# Mutating a minibinder against proline iminopeptidase

Our target was proline iminopeptidase from Bacillaceae.

Target sequence: MGSALVTLRNESIFVKQMGEGEPIIFLHGGPGGEHGYFLPHLAPLSSQFKLVFYDQRGCGKSSFREEAVYTMEDEVETLEALRQHLEIGRLYLVGESWGSMLALLYASRYPENVNRIFLTAAVGAKTEGYINFGRLLMERLSEAELERFHQVTEDYKEGKAAAADIFQIIDPYYLFDSANLSRKTETKSNAIVNSQIGEDILQNYESSINPAALADIPVMAAQGERDILTPDMLEELLLPLIPHAAIEVIQECGHWTAIEQPAMLMEKIIAFFKGEEK

Starting binder: FFFFFLFFLFNSKVLKILLELIEKKEKEAERAAKAGDEKELESVLRAISEIIDFYNLVKDYYDRSEERKKKKQ

Folding the sequences together gives this model.
Amino acid sequence: MGSALVTLRNESIFVKQMGEGEPIIFLHGGPGGEHGYFLPHLAPLSSQFKLVFYDQRGCGKSSFREEAVYTMEDEVETLEALRQHLEIGRLYLVGESWGSMLALLYASRYPENVNRIFLTAAVGAKTEGYINFGRLLMERLSEAELERFHQVTEDYKEGKAAAADIFQIIDPYYLFDSANLSRKTETKSNAIVNSQIGEDILQNYESSINPAALADIPVMAAQGERDILTPDMLEELLLPLIPHAAIEVIQECGHWTAIEQPAMLMEKIIAFFKGEEK
Amino acid sequence: FFFFFLFFLFNSKVLKILLELIEKKEKEAERAAKAGDEKELESVLRAISEIIDFYNLVKDYYDRSEERKKKKQ
């Protein structure tokens, strides 16, 4: 039950730990988001596990240097440095959204250091999952919303609008029920980290996934039935490369699984990690 | 959090990256066709179509942004 800034690979990384028992490391999305949106929704898991949250490079309470380069490889190596710092043998990982991609990247590089991978709001193992998420999101906007989106993003580029103004337009489309927006924990976002890692994803993600390395690692995805990337789409994006992965549907749920169906999400997490063979 | 593509829709670098990705996928389709791997070929051709659709969406945004800059001059 504590928070600290830890020096990992010459950056100050914010780490928060809750509870006791087997550690689970949570990988937040964005890229450029922060861990804060998992809480308080997933805090009850601390009664059975030691929950480890951290803010990725340039994110949240971790150090940010505008002139630095932000890449997928640096996030993989930062997670490995965190594992070593915490003296964990083999990781239980929960990856959400971009964090689901990071989980697969990490396990492709360090399969010997991974016990089990739980994915939610997942993007799959192919680059087109990332692309289709963006495309399908934009296609959901009305003509009026699209025009506002164009104007607000121009204003943002000129320093005349905040990122929150963009989110007000698109956030409802991440949800099964937009009333659940009220459950959102206010968090920071970092556009520079988002942009640079996004470019790296487009160029390098698929070639960085190693199916052979993943073959012996149990993988489960819990996907909202009305996620922008539906469970059926995720089957095509994940199973060709990771055929042993299990995909389960969370009913009455969109992309923000921790916010919309925390109880169902936590039940699946507990079953998956406690169900590990002896 | 959940705004994967929003910020980099603002620059022409993404357009170049998407064209390079399309080209890479076209080579993958050629290899799948030569190998007679019909399931892989279908999958790659679908991916190409999806990437092209996204390219056109980003290009439309970029073209509108450039038109606005010209009018402000």

Every structure and binding effect here was predicted by computer, not measured at the bench.

## The N-terminal loop and first helix

We began with F4L. Between this candidate and the starting design, the predictions favored neither. The binder's F4 had nestled against the target's S97, W98, V123, Y130 and F133. Leucine instead met F167 and made a backbone hydrogen bond with G30, so the new contacts may have offset the old.

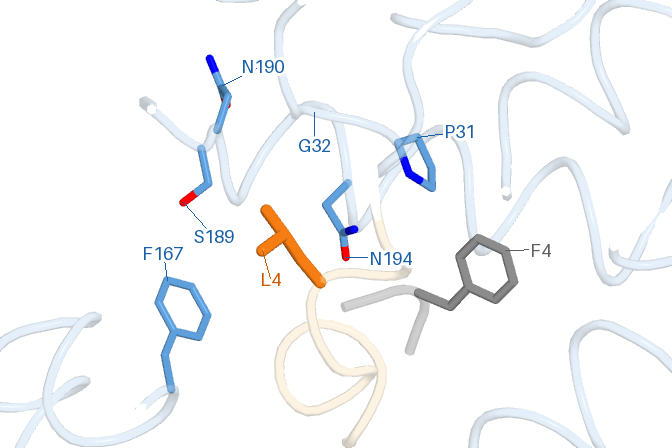
F4L near target P31, G32 and F167, with the old binder laid onto the new pose, the old side chain gray, the new one orange and target residues blue. In every panel, a dashed line is a polar contact in that particular model; the text follows the consensus of the predictions, so the two can differ.

Next came F5I, and the predicted verdict was an equivalent binder. Isoleucine kept the target's Y130 and G134 but let go of F133, while the binder's L6 reached target M138. A branched hydrophobic side chain apparently served as well as a ring.

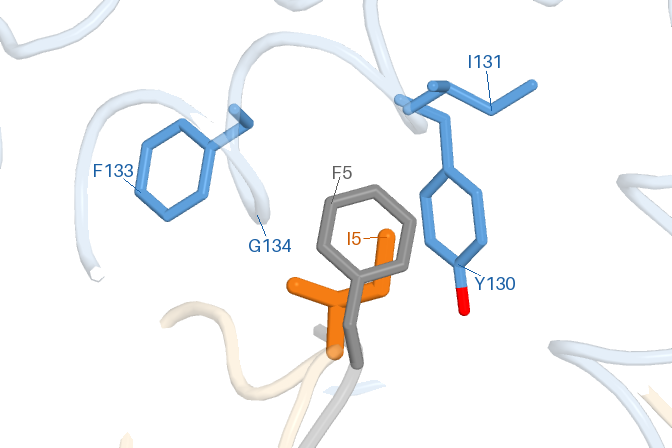
F5I beside target Y130, F133 and G134.

Then we evaluated F4K, which was predicted to bind about as tightly as the starting design. Lysine also left the phenylalanine's site for target F167, perhaps using its hydrocarbon stem. With two such different replacements tolerated, the ring at position 4 looked dispensable.

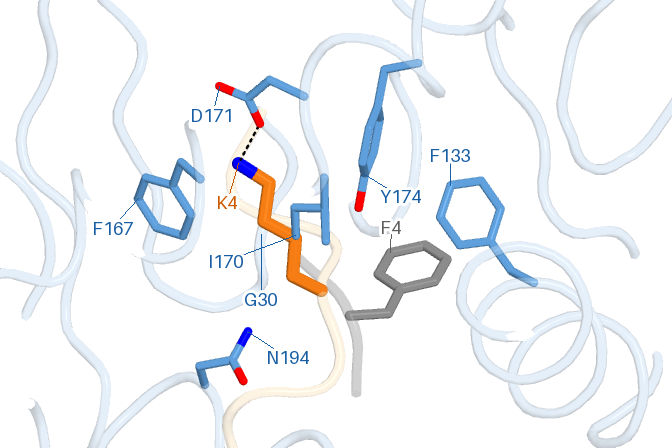
F4K near target F133, F167 and D171.

## The second and third helices

For L18H, K24R and I51K together, predicted binding went sharply down. Histidine still touched target L202 and added I131, and arginine hydrogen-bonded to the backbone of Q203. Lysine exchanged isoleucine's contact with I131 for a salt bridge to E128. Putting polar groups beside the greasy I131 and L202 may have cost more than those bonds repaid, though we could not separate the mutations.

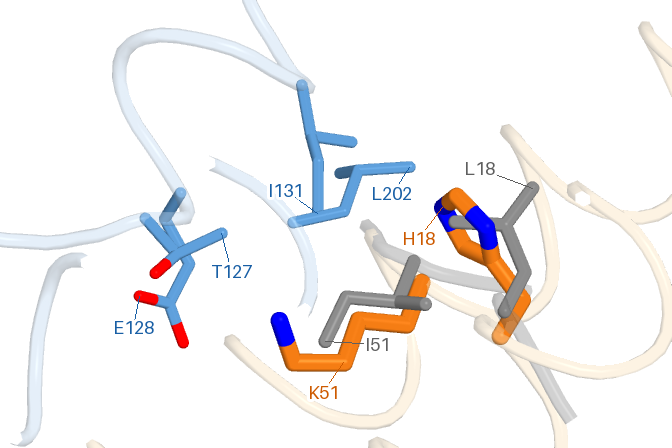
L18H and I51K among target E128, I131 and L202.

## The N-terminus and the helices behind it

The following candidate combined F1L, L9H and I17W. Of the two designs, the starting one was the better predicted binder. L1 kept the target's Y37, K184 and W256 and added backbone hydrogen bonds. But H9 lost target F149, and W17, like its binder neighbor L18, no longer touched target L202. Thinner hydrophobic contact was a plausible cause.

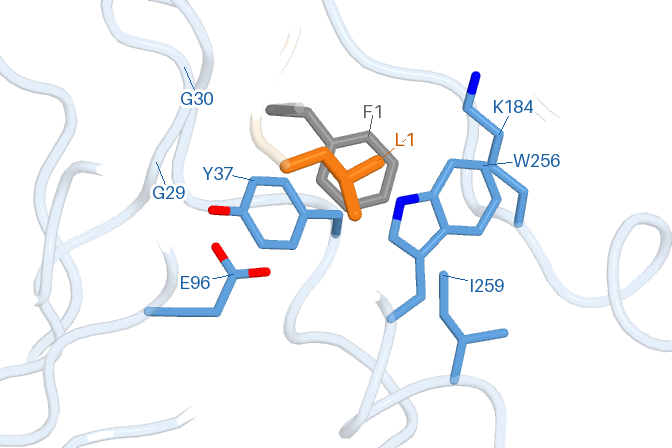
F1L near target G30, Y37, K184 and W256.

For F1V, F10L and F54Q, the computed verdict was an impaired binder. The shorter V1 held target Y37 and W256 but missed K184. L10 stayed against T153 and K157 and added Y156, but lost a backbone hydrogen bond to K157. Q54 gave up G134 and hydrogen-bonded to the backbone of R135. Removing so much aromatic surface at once may have been the trouble.

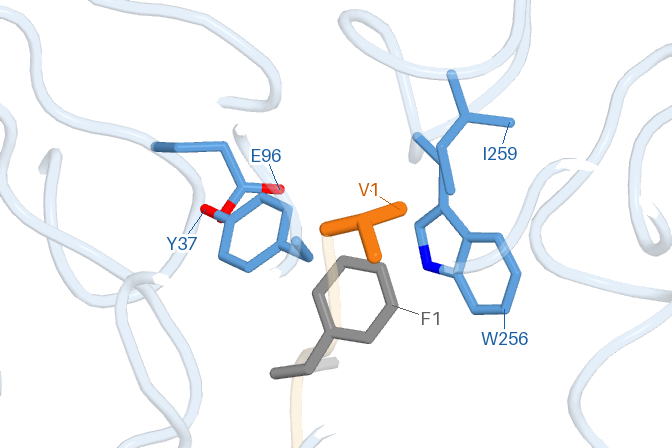
F1V near target Y37, W256 and I259, with the old binder laid onto the new pose.

We then evaluated F5I, K25L and F54Y, and got a looser predicted binder than the starting design. I5 only grazed the target, while Y54 kept the phenylalanine's partners. The binder's K25 had formed salt bridges with target E128 and E206, which leucine cannot do. Since F5I alone had been harmless, suspicion fell on those lost bridges or the tyrosine's added hydroxyl.

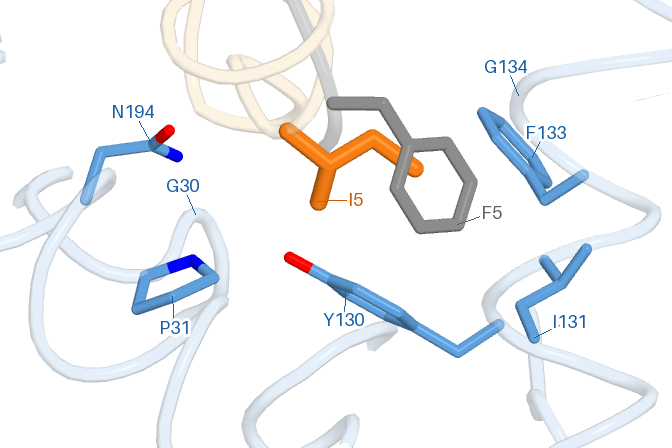
F5I near target Y130, G134 and N194.

With F2Y, F5V and I17S, predicted binding was flat. The binder shifted its pose. Y2 left target Y37 for a site lined by F167, I170, Y174 and W256, hydrogen-bonding to D171 and K184, and V5 moved over to F167 and I170. S17 replaced isoleucine's packing with hydrogen bonds to E199 and Q203. Gains and losses seemed to cancel.

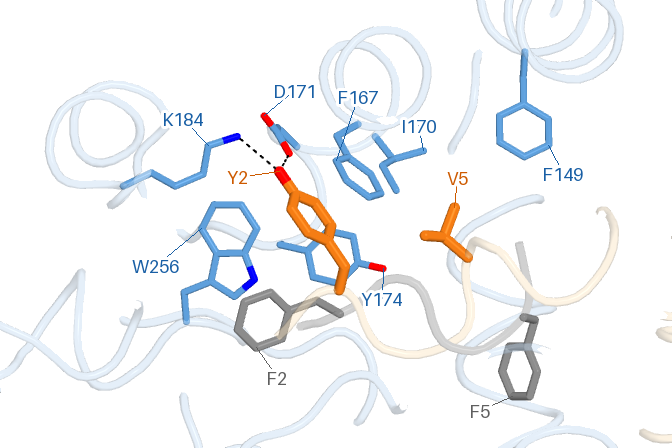
F2Y and F5V among target F167, I170, D171 and K184.

What about I17Y alone? Neither it nor the starting design came out ahead in predicted binding. Tyrosine lay against the same target residues as isoleucine: E199, L202 and Q203. This partly polar patch apparently had room for a ring without rewarding it.

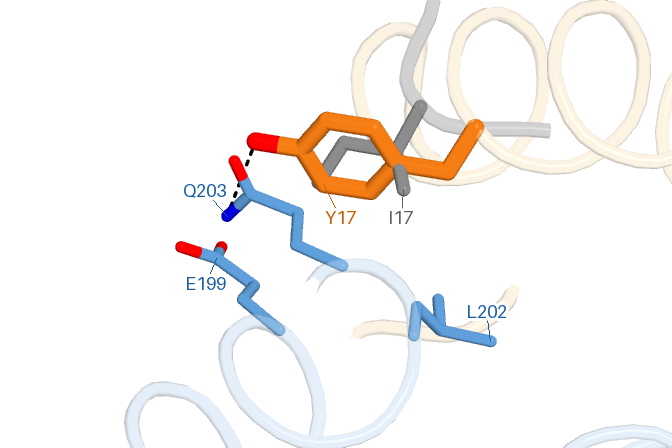
I17Y against target E199, L202 and Q203.

For L9A, the predicted verdict was an equivalent binder. Alanine was too short to hold leucine's contact with target F149, while the binder's F3 and F7 picked up contacts elsewhere. So losing F149 was probably not enough to explain the earlier setback involving L9H.

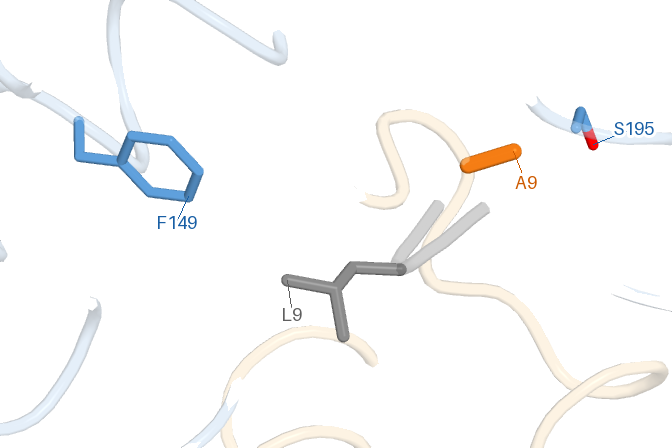
L9A with target F149 and S195.

We evaluated F1L, L6I and K13Y next, and the modelled binder was as tight as the starting design. L1 traded target K184 for I259, and I6 traded F149 for F167. Y13 lost lysine's salt bridge to E199, although the binder's N11 gained a hydrogen bond to that glutamate, possibly compensating.

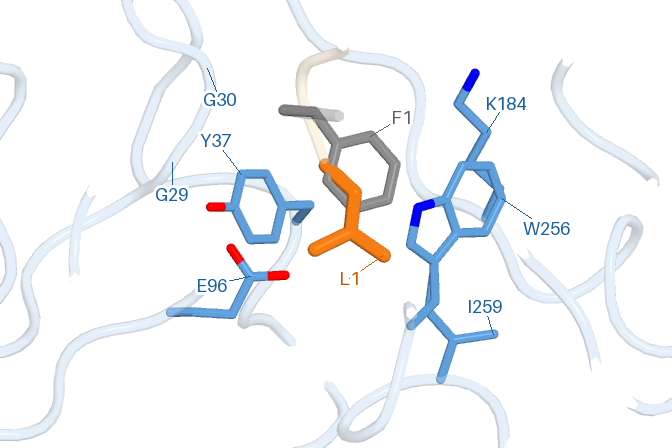
F1L near target Y37, W256 and I259.

## Both ends of the binder

For F1H, F4L and Y61F, predicted binding went up, and this candidate became the best design so far. H1 moved from the target's Y37, K184 and W256 to F167 and D171, hydrogen-bonding to the aspartate. L4 also met F167, with a backbone hydrogen bond to Y174. Lacking the hydroxyl, F61 lost tyrosine's bond to E154 and its contact with T153, and settled against F149 and H150, a reasonable home for a nonpolar ring. F4L alone had made no difference, so the gain probably involved the other mutations, but none was isolated as the cause.

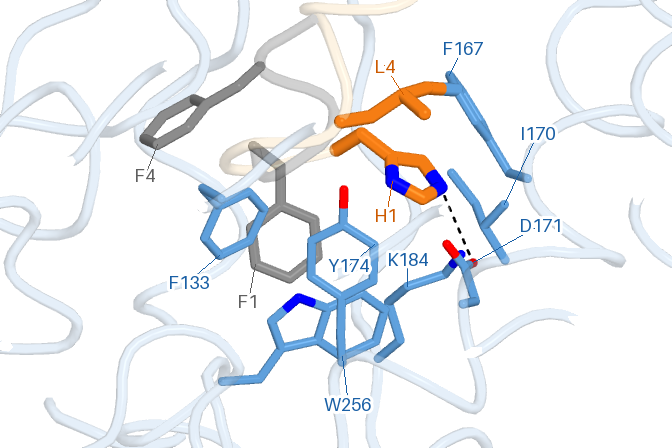
F1H and F4L near target F167, D171 and Y174.

Onto that design went F2Y, I17M and S65Y. Of the two, the best design so far was the better predicted binder. Y2 again hydrogen-bonded to target D171 and K184, but gave up Y37, I259 and a backbone bond with G30, and the binder's H1 lost target F167. M17 kept isoleucine's partners, while Y65 leaned on E154 without serine's hydrogen bond. Either the rearranged loop or that lost bond could have been responsible.

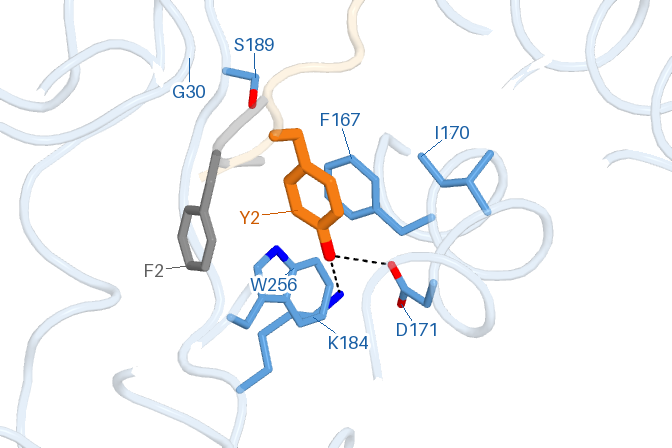
F2Y near target F167, D171, K184 and W256.

For K69R, the computed verdict was an equivalent binder, and we kept lysine. Neither side chain held a lasting contact with the target, so exchanging one positive charge for another had little to act on.

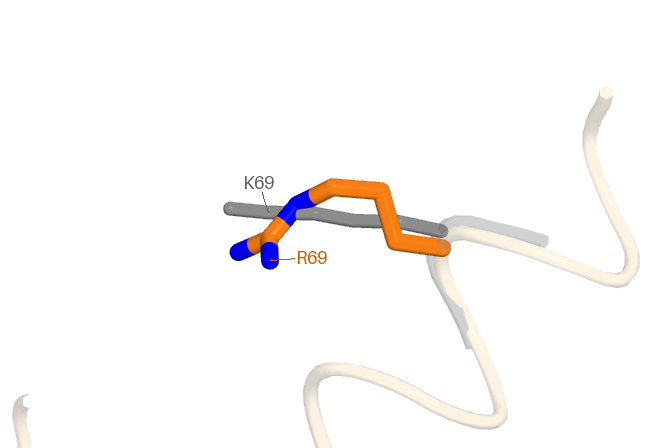
K69R, with no target residue close enough to be drawn.

## The first helix and its surroundings

Then we evaluated F8V, which was predicted to bind more tightly than the best design so far and took its place. By this stage the binder's F8 lay against target Y156, A191 and N194. Valine sat instead against G198, and the pose shifted: H1 reached target Y37, F2 made a backbone hydrogen bond to Y174, and F3 met P31. Glycine allows a close approach, so a smaller side chain may have let the helix and loop seat better.

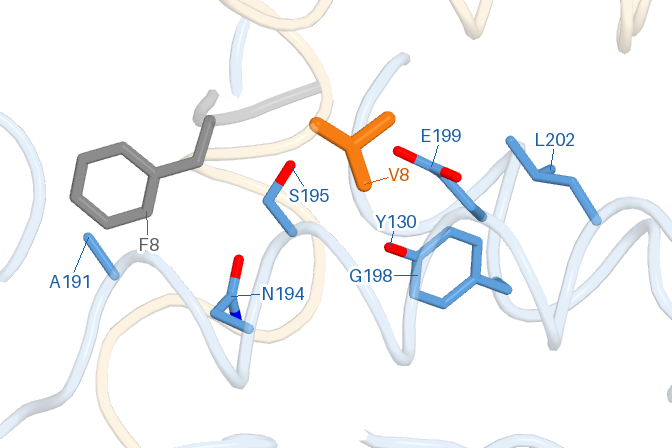
F8V near target A191, N194 and G198.

## The outer helices and the C-terminus

With I17L, F54Y and S65L added to that design, predicted binding fell steeply. L17 kept isoleucine's partners, Y54 spread from target I131 to G134, R135 and M138, and L65 met H150. These local contacts did not explain the drop. Farther away, the binder's F2 lost its bond to target Y174 and F3 left G30 and P31, so the loop may have been unseated.

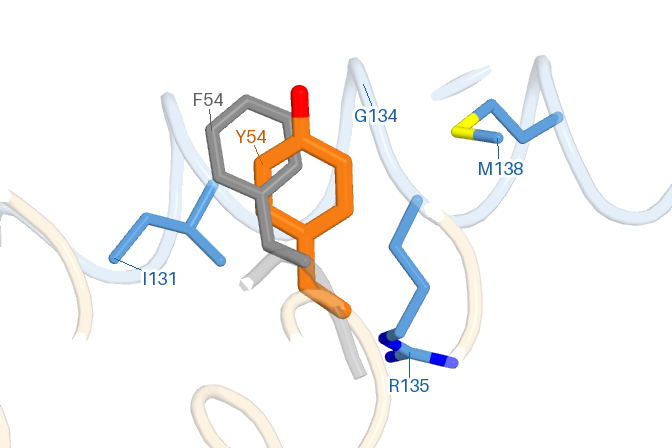
F54Y against target I131, G134, R135 and M138.

We tried K69R again, now on the design carrying V8. Between it and the best design so far, the predictions favored neither. Position 69 still made no steady contact with the target, and lysine stayed.

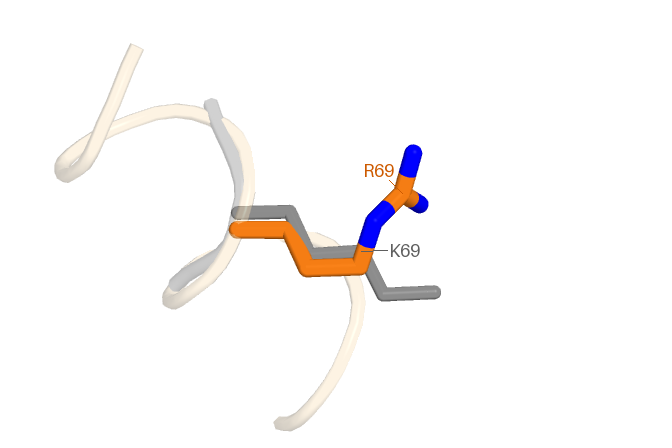
K69R, again with no target residue near enough to be drawn.

## What the target wants

The best design overall carried F1H, F4L, F8V and Y61F. It was predicted to bind better than the starting design, with a confidently modelled interface.

Final binder: HFFLFLFVLFNSKVLKILLELIEKKEKEAERAAKAGDEKELESVLRAISEIIDFYNLVKDFYDRSEERKKKKQ

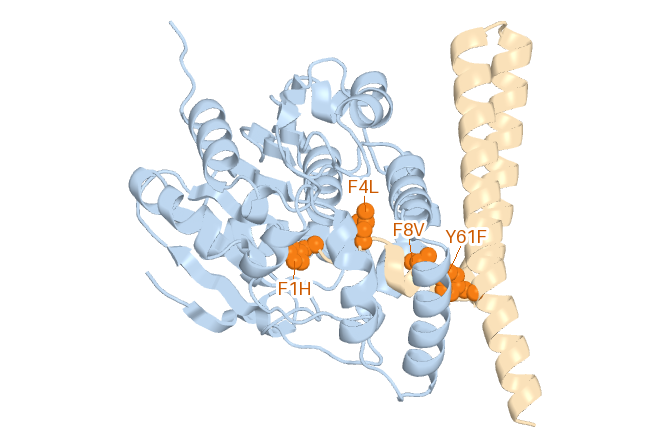
The whole final complex, with the target pale blue, the binder pale orange and the side chains that differ from the start as orange spheres.

The predictions favored a largely hydrophobic N-terminal segment, secured by backbone hydrogen bonds to target G30, Y130, Y174 and N194. In the final model, the binder's H1 rested on target Y37 and W256, F3 on the G30 to G32 loop, and L4 on W98, V123, Y130 and F133. Binder F5 covered target Y130 through M138, while L6, F7 and F10 covered the surface around F149, Y156, I166 and F167. Rings were optional at positions 4 and 5. The clearest lesson came at position 8, where valine beside target G198 beat phenylalanine.

Along the other helices, the favored design kept hydrophobic side chains at binder positions 14, 17 and 18 against target L202, F54 against I131, L57 against M138, and F61 against F149 and H150. Positive charges met acidic patches: binder K25 paired with target E128 and E206, R68 with D155 and E158, and K72 with E158. Positions 9, 17 and 69 tolerated the single mutations tried there.

The predictions argued against placing polar residues at binder positions 18 and 51, removing the charge at 25, replacing F54, or enlarging S65. Each of those warnings came from combined mutations, so they mark risks without proving any one change harmful.